# Substitutions in a nanobody against a Pedobacter DUF4142 protein

The target is a DUF4142 domain-containing protein from an unclassified Pedobacter.

Target sequence: MITSENFYDMTVPEHNYQQLLNEELFKINADPRFPILAKKRVEFSKKYILELNTLLGISGPASSIAISDENHERLVELKKLTGDSFKKELVRLTVESDQQFVGFHVNAISSEGAKDLALREWARQKLPMLTENLSEIQTLH

Starting nanobody, numbered sequentially along the chain: EVQLVESGGGLVQAGGSLRLSCVASGITSDLDHMAWYRQPPGNERDWVATIYGNVLVYADSVKGRFTVSRDNAKNTLYLQMNSLEPEDTATYYCWDIDTDIWGQGTLVTVSS

A model of the two together, with the target as the first chain:
Amino acid sequence: MITSENFYDMTVPEHNYQQLLNEELFKINADPRFPILAKKRVEFSKKYILELNTLLGISGPASSIAISDENHERLVELKKLTGDSFKKELVRLTVESDQQFVGFHVNAISSEGAKDLALREWARQKLPMLTENLSEIQTLH
Amino acid sequence: EVQLVESGGGLVQAGGSLRLSCVASGITSDLDHMAWYRQPPGNERDWVATIYGNVLVYADSVKGRFTVSRDNAKNTLYLQMNSLEPEDTATYYCWDIDTDIWGQGTLVTVSS
């Protein structure tokens, strides 16, 4: 079973990575679908972390938690790209992160998942929008 | 009552393929929110894949090799497993996310 601390340590680095990806999505001005989806994702993300910190009684800024070394390298490589290559890679990375994030929550809500039942139920409530966000970003080509 | 029954497990050589089935009864939805898990011998259950509406998500260890599909007319969820490795040896379970119901599992053994 997963402790609340393990869940936080697993999800918040990925959440912070997604915030960085969402900032880049918002800047894609040539296709209005990008900033529209980015805005929706950012609004969800702000509520998500506020609710999680409140649920777990954490008062420190989540933004101070480092992203994984692997995700940092992905951002470095992304920043070397321009134009359509940048856009395609950004979408790919966003899809990949969303897929992993959905997996974290599916695993947490199972009967062998999170030990804290309030966290388990909260994660269950987040899953519909997490999957909707993934579905929507997958439509961008 | 919701009941899930997995089948299709067996012994297969590395590099081979198997298709697992999960037949559902008593479910009012069209297998809309389902997942596959596996339990390697002596270990905890590991997430394999999820179907959630039109969204398919896979664990990194199975991406590109495993495919989830469903046949709503037969109330059946499938896991197509290709390019099997000895590390894929496990009891495979389907799980209904909404009802928190698990199947009994089907054993897959991948020999080297």

All structures and binding outcomes here are computational predictions, and none has been measured.

## Trial 1: T28D and I97L

The binder's T28, in CDR1, has no steady target contact, while I97, in CDR3, hydrogen-bonds through its backbone to target R124. Carrying T28D and I97L, the binder is about unchanged in predicted binding, so the starting design remains the incumbent, the best design so far.

D28 stays out of contact. L97 keeps the backbone bond, which needs no particular side chain, and adds packing against target I109, with no evident benefit to the variant.

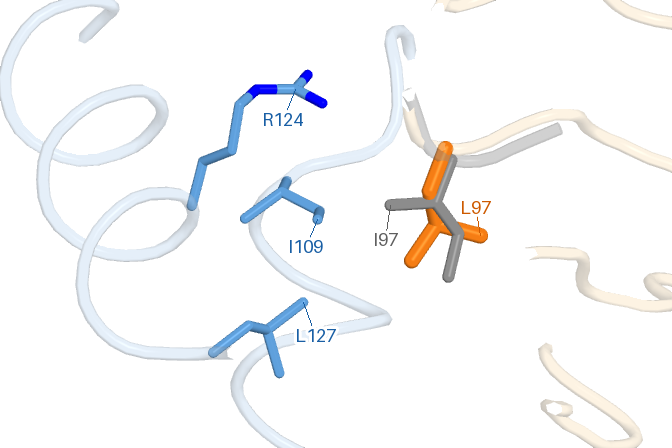
I97L is shown with target I109, R124 and L127, the old side chain in gray, the new one in orange and the target residues in blue. Throughout, dashed lines are the polar contacts of just the one model drawn; only those that persist from model to model count as bonds in the text.

## Trial 2: Y52W

Y52, in the binder's CDR2, rests against L127, P128 and T131 on a target helix. With Y52W, the binder forms a predicted interaction weaker than that of the incumbent.

The variant cannot be placed reliably on the target, so its contacts are unknown. The larger indole may fit poorly on a patch that accommodates tyrosine.

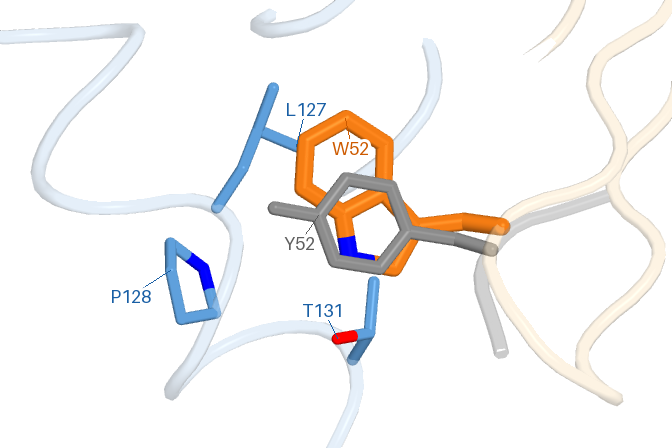
Y52W is shown with target L127, P128 and T131.

## Trial 3: A35F

The binder's A35, in CDR1, just grazes target V106. Once A35F is introduced, the modelled interaction weakens relative to the incumbent.

No dependable pose emerges. Although phenylalanine is a chemically reasonable partner for valine, there may be too little room here for a ring.

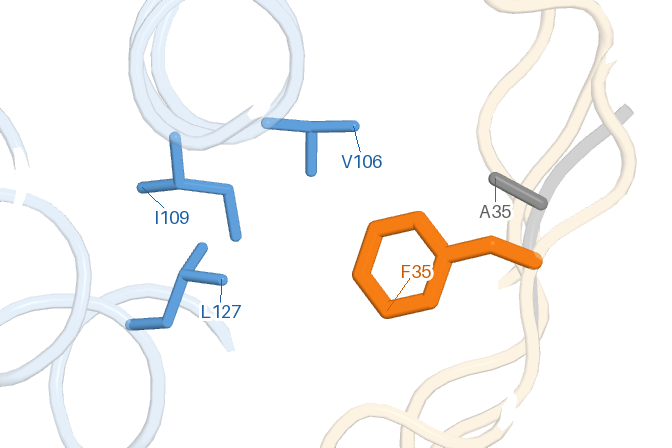
A35F is shown with target V106, I109 and L127.

## Trial 4: S29L and Y52F

The binder's S29, in CDR1, makes no lasting contact, whereas Y52 lies on target L127, P128 and T131. Should the binder carry S29L and Y52F, its affinity is predicted to fall below the incumbent's.

The binding geometry becomes uncertain. Either a hydrophobic residue in the loop or the loss of the tyrosine hydroxyl could be responsible, and this trial cannot separate them.

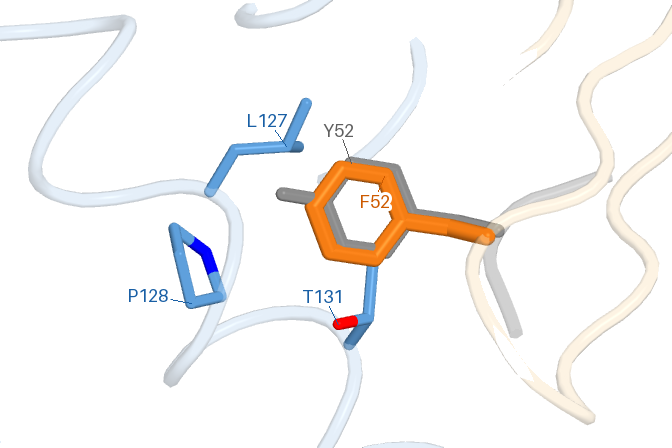
Y52F is shown with target L127, P128 and T131.

## Trial 5: W95R and D100H

In the binder's CDR3, W95 packs against target I109 and S110, and D100 brushes target S111. The variant with W95R and D100H shows a predicted loss of affinity against the incumbent.

Its contacts cannot be assigned with confidence. A flexible, charged arginine is plausibly a poor replacement for a broad ring against isoleucine, but the histidine may also contribute.

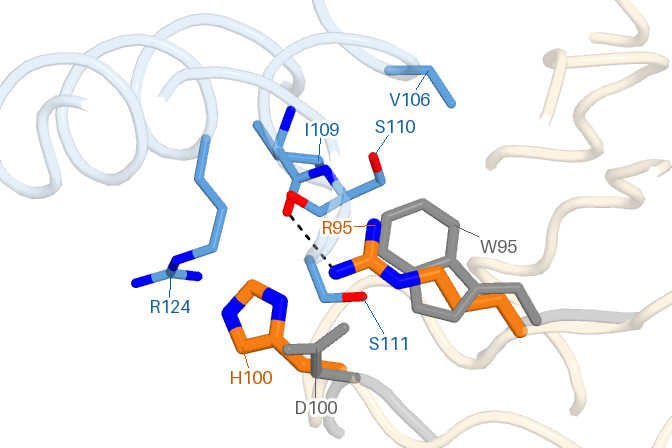
W95R and D100H are shown with target V106, I109, S110, S111 and R124.

## Trial 6: Y58Q and I97M

The binder's Y58, in CDR2, has no steady partner, and I97 offers only its backbone bond to target R124. Carrying Y58Q and I97M, the binder is greatly improved in predicted binding and becomes the incumbent.

M97 keeps the backbone bond and packs against target V106 and I109, while Q58 lightly touches target Q99. Elsewhere, binder K63 gains a salt bridge to target E96. Binder Y37 loses its hydrogen bond to the backbone of target V106, and binder T50 and V55 stop packing against target V106 and S135, respectively. Flexible methionine may suit the hydrophobic patch better than branched isoleucine, but neither substitution can be credited alone.

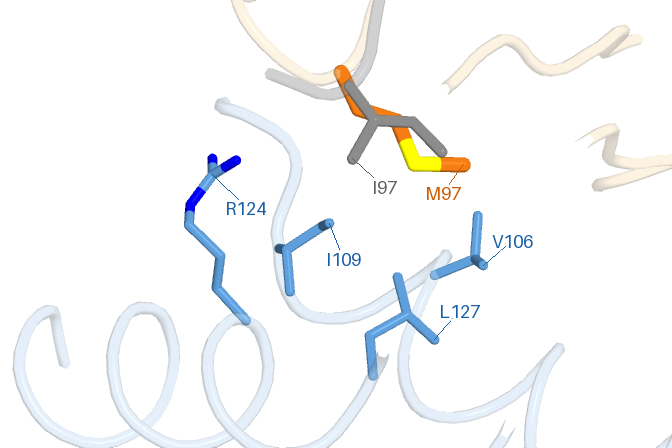
I97M is shown with target V106, I109, R124 and L127.

## Trial 7: T50S and L56N

In the new incumbent's CDR2, T50 and L56 make only glancing contact with target V106 and Q99, respectively. With T50S and L56N, the binder forms a predicted interaction far weaker than the incumbent's.

No reliable pose is found, and the slight original contacts do not explain so large a loss. Both substitutions remove nonpolar surface that may help support CDR2.

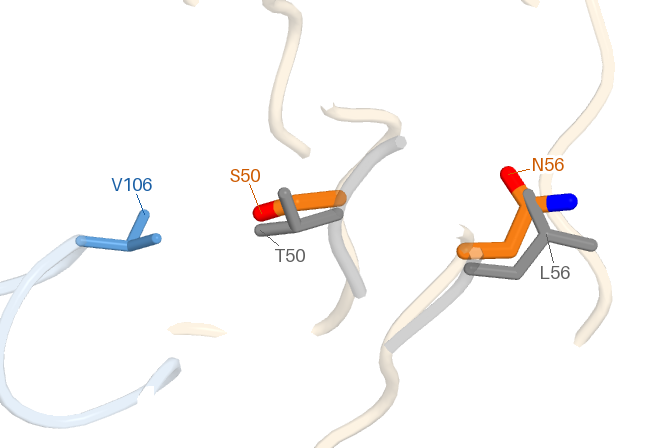
T50S and L56N are shown with target V106.

## Trial 8: Y52F

The incumbent's Y52 still sits against target L127, P128 and T131. Once Y52F is introduced on its own, the modelled interaction weakens sharply.

The variant has no well-defined placement. Since only the hydroxyl is removed, that group appears important, although the incumbent shows no hydrogen bond from it to the target that would explain why.

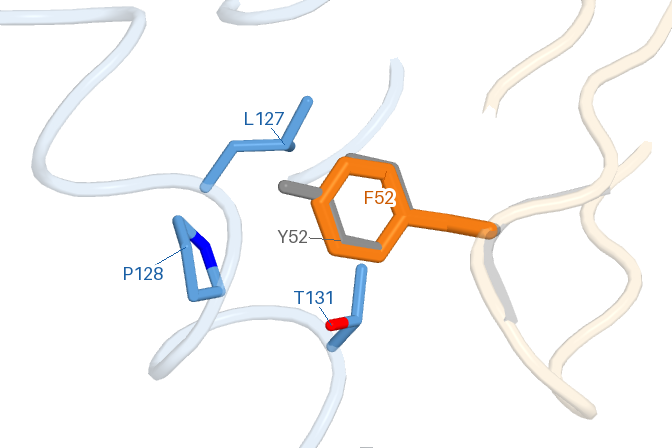
Y52F appears beside target L127, P128 and T131.

## Trial 9: Y52W and V57S

Binder Y52 covers target L127, P128 and T131, and V57, also in CDR2, meets target Q99, V102 and L134. Should the binder carry Y52W and V57S, its affinity is expected to fall far below the incumbent's.

The new contacts are uncertain. Y52W alone is unfavorable in trial 2, and serine may add a penalty by bringing a polar group to a largely nonpolar patch.

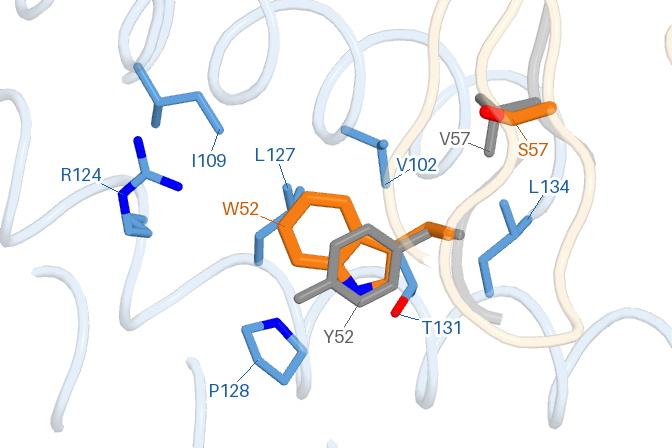
Y52W and V57S are shown with target V102, I109, R124, L127, P128, T131 and L134, the variant laid onto the incumbent's pose.

## Trial 10: T50D and Y52F

Binder T50 lies at the edge of contact with target V106, and Y52 rests on target L127, P128 and T131. The variant with T50D and Y52F shows a predicted loss of affinity against the incumbent.

The binder adopts a different pose, in which D50 hydrogen-bonds to target H72 and F52 packs against target L75. A charge beside V106, together with the missing hydroxyl, may disfavor the original arrangement. These contacts belong to another binding mode and so do not add to the old interface.

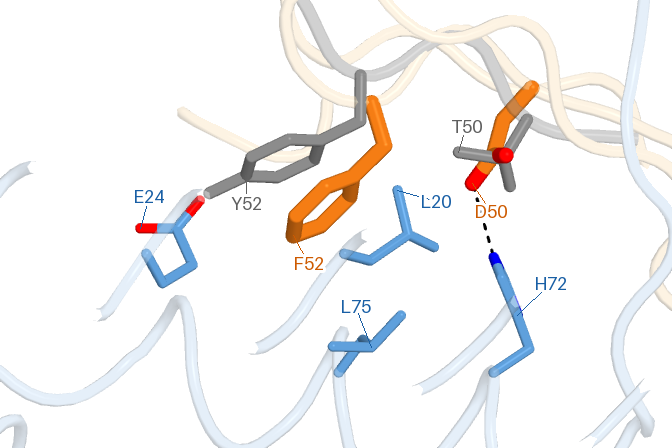
Y52F and T50D are shown with target L20, E24, H72 and L75, the old binder laid onto the new pose.

## Trial 11: D100N

In the incumbent, D100 packs against S111 in a target loop and hydrogen-bonds to both its backbone and its side chain. Carrying D100N, the binder is severely impaired in predicted binding.

No trustworthy pose results. Asparagine has nearly the shape of aspartate, but it is neutral and replaces an acceptor oxygen with a donor group. The bonds to S111 may therefore depend on the carboxylate.

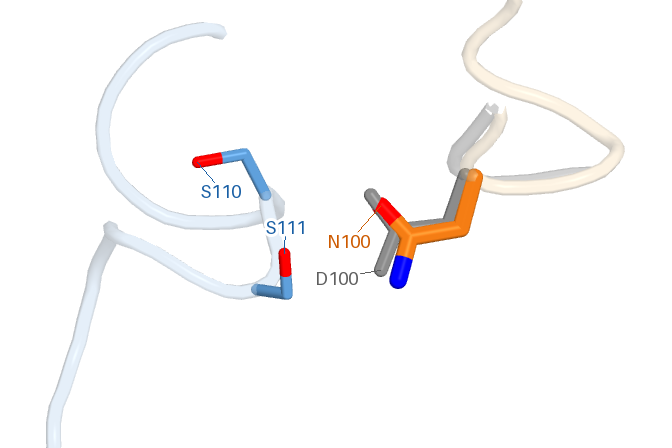
D100N is shown with target S110 and S111, the variant laid onto the incumbent's pose.

## Trial 12: Y52M

The ring of binder Y52 contacts target L127, P128 and T131. With Y52M, the binder forms a computed interaction much weaker than the incumbent's.

The variant's position on the target is unresolved. Methionine, phenylalanine and tryptophan all fall short here, which suggests that hydrophobicity is insufficient and that the site prefers tyrosine's combination of ring size and polar tip.

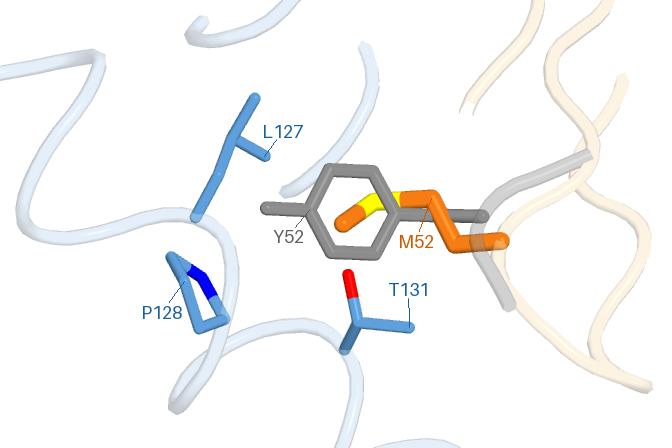
Y52M is shown with target L127, P128 and T131.

## Trial 13: D30S and D32Q

Neither D30 nor D32, both in the binder's CDR1, touches the target steadily. Once D30S and D32Q are introduced, the modelled interaction strengthens greatly, and the variant becomes the incumbent.

S30 and Q32 also lack steady contacts, and binder R45 loses its salt bridge to target E112, so the contacts do not explain the gain. Removing negative charge might alter the loop's conformation or longer-range electrostatics, and the share of each substitution is unknown.

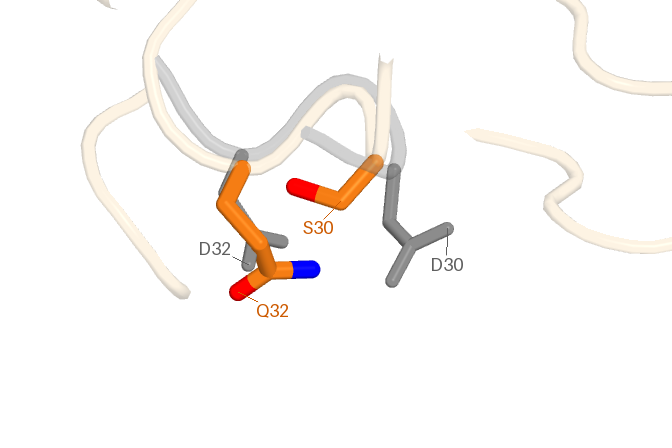
D30S and D32Q are shown, with no target residue close enough to be drawn.

## Trial 14: V57A

Binder V57 packs against target Q99, V102 and L134. Should the binder carry V57A, its affinity is predicted to rise, and this variant becomes the incumbent.

A57 retains target Q99 and V102 but no longer reaches L134. Nearby, the backbone of binder Q58 gains a hydrogen bond to target Q99, while binder D60 and K63 gain packing against target Q100 and E96, respectively. The smaller side chain probably lets this segment settle closer to the helix. Serine is also small, but its effect in trial 9 cannot be separated from that of Y52W.

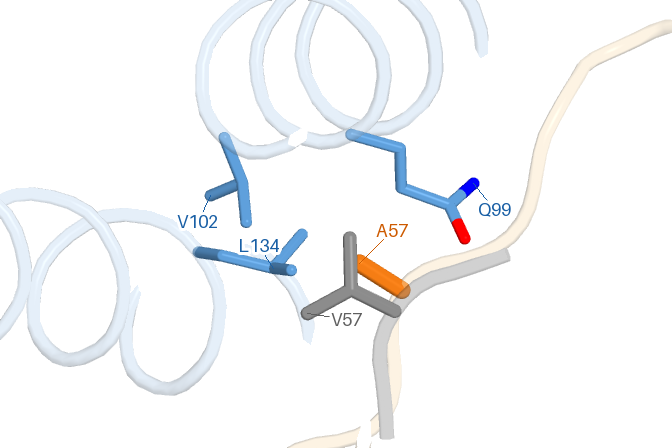
V57A is shown with target Q99, V102 and L134.

## Trial 15: A59E and D100F

The binder's A59, in CDR2, skims target Q100, and D100 now touches target S111 only lightly. The variant with A59E and D100F shows a large predicted loss of affinity against the incumbent.

It has no convincing pose. Glutamate adds bulk and charge beside binder D60, while phenylalanine removes the carboxylate that seems important in trial 11. Either could account for the loss.

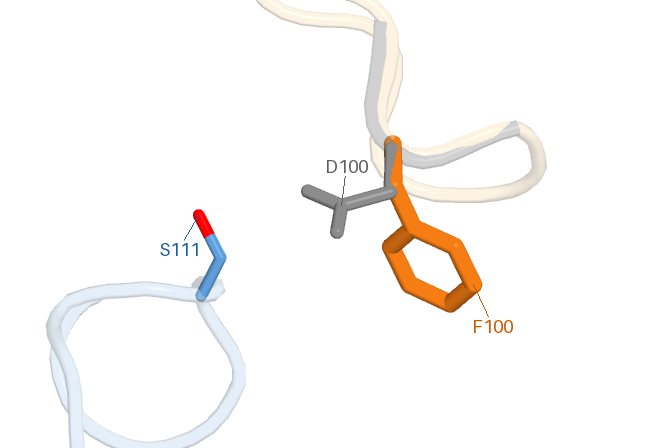
D100F is shown with target S111, the variant laid onto the incumbent's pose.

## Trial 16: Q58Y and M97L

Binder Q58 hydrogen-bonds through its backbone to target Q99 and Q100, and M97 lies against target V106 and I109. Carrying Q58Y and M97L, the binder is greatly impaired in predicted binding relative to the incumbent.

The pose shifts, with Y58 keeping only the bond to Q100 and L97 packing only against I109. Binder Y37 trades packing against target V106 for a hydrogen bond to S110, binder W47 gains target F104 and N107, and binder V55 loses target T131 and S135. As in trial 1, leucine does not pack against V106, which is consistent with methionine's reach being useful, though Q58Y may share responsibility.

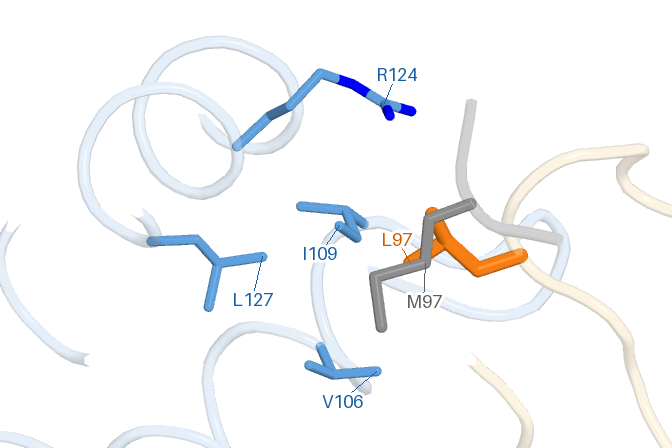
M97L is shown with target V106, I109, R124 and L127.

## The final design

The best design is the incumbent from trial 14. It carries D30S, D32Q, V57A, Y58Q and I97M, has a confidently modelled interface, and is predicted to bind far better than the starting nanobody.

Final sequence: EVQLVESGGGLVQAGGSLRLSCVASGITSSLQHMAWYRQPPGNERDWVATIYGNVLAQADSVKGRFTVSRDNAKNTLYLQMNSLEPEDTATYYCWDMDTDIWGQGTLVTVSS

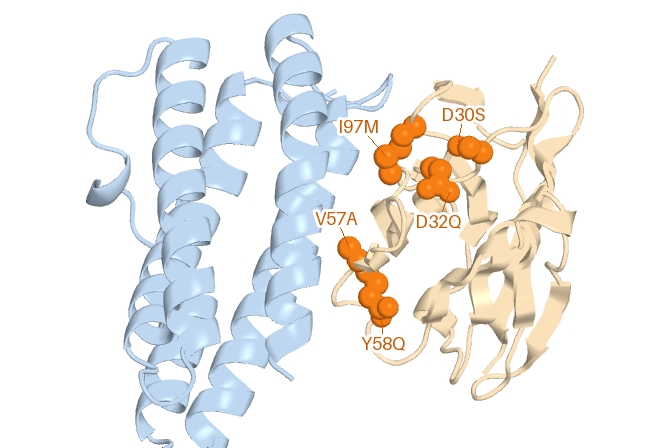
The whole final complex is shown with the target in pale blue, the binder in pale orange and the side chains that differ from the start as orange spheres.

## What this target wants from a binder

The predictions favor largely nonpolar cover for target V106 and I109. Binder W95 and M97 contact both, and Y37, W47 and T50 also meet V106. Methionine at 97 is favored together with glutamine at 58, though their contributions are not separated.

Along the target helix from L127 to S135, binder Y52 and V55 carry the contact, and tyrosine is preferred to every replacement tried at 52. Near target Q99 and V102, alanine is favored over valine at binder position 57. Polar contacts complete the interface: binder Y37 bonds to target N107, the Q58 backbone to target Q99 and Q100, and D60 to target Q100, while K63 forms a salt bridge with target E96.

The predictions also favor keeping binder D100 near target S111, despite its light final contact, and the neutral pair S30 and Q32 in CDR1. They argue against replacing Y52 or placing a bulky ring at 35. Less certainly, because these are tested only in pairs, they disfavor introducing charge at 50, 59 or 95 and making 50 and 56 more polar together.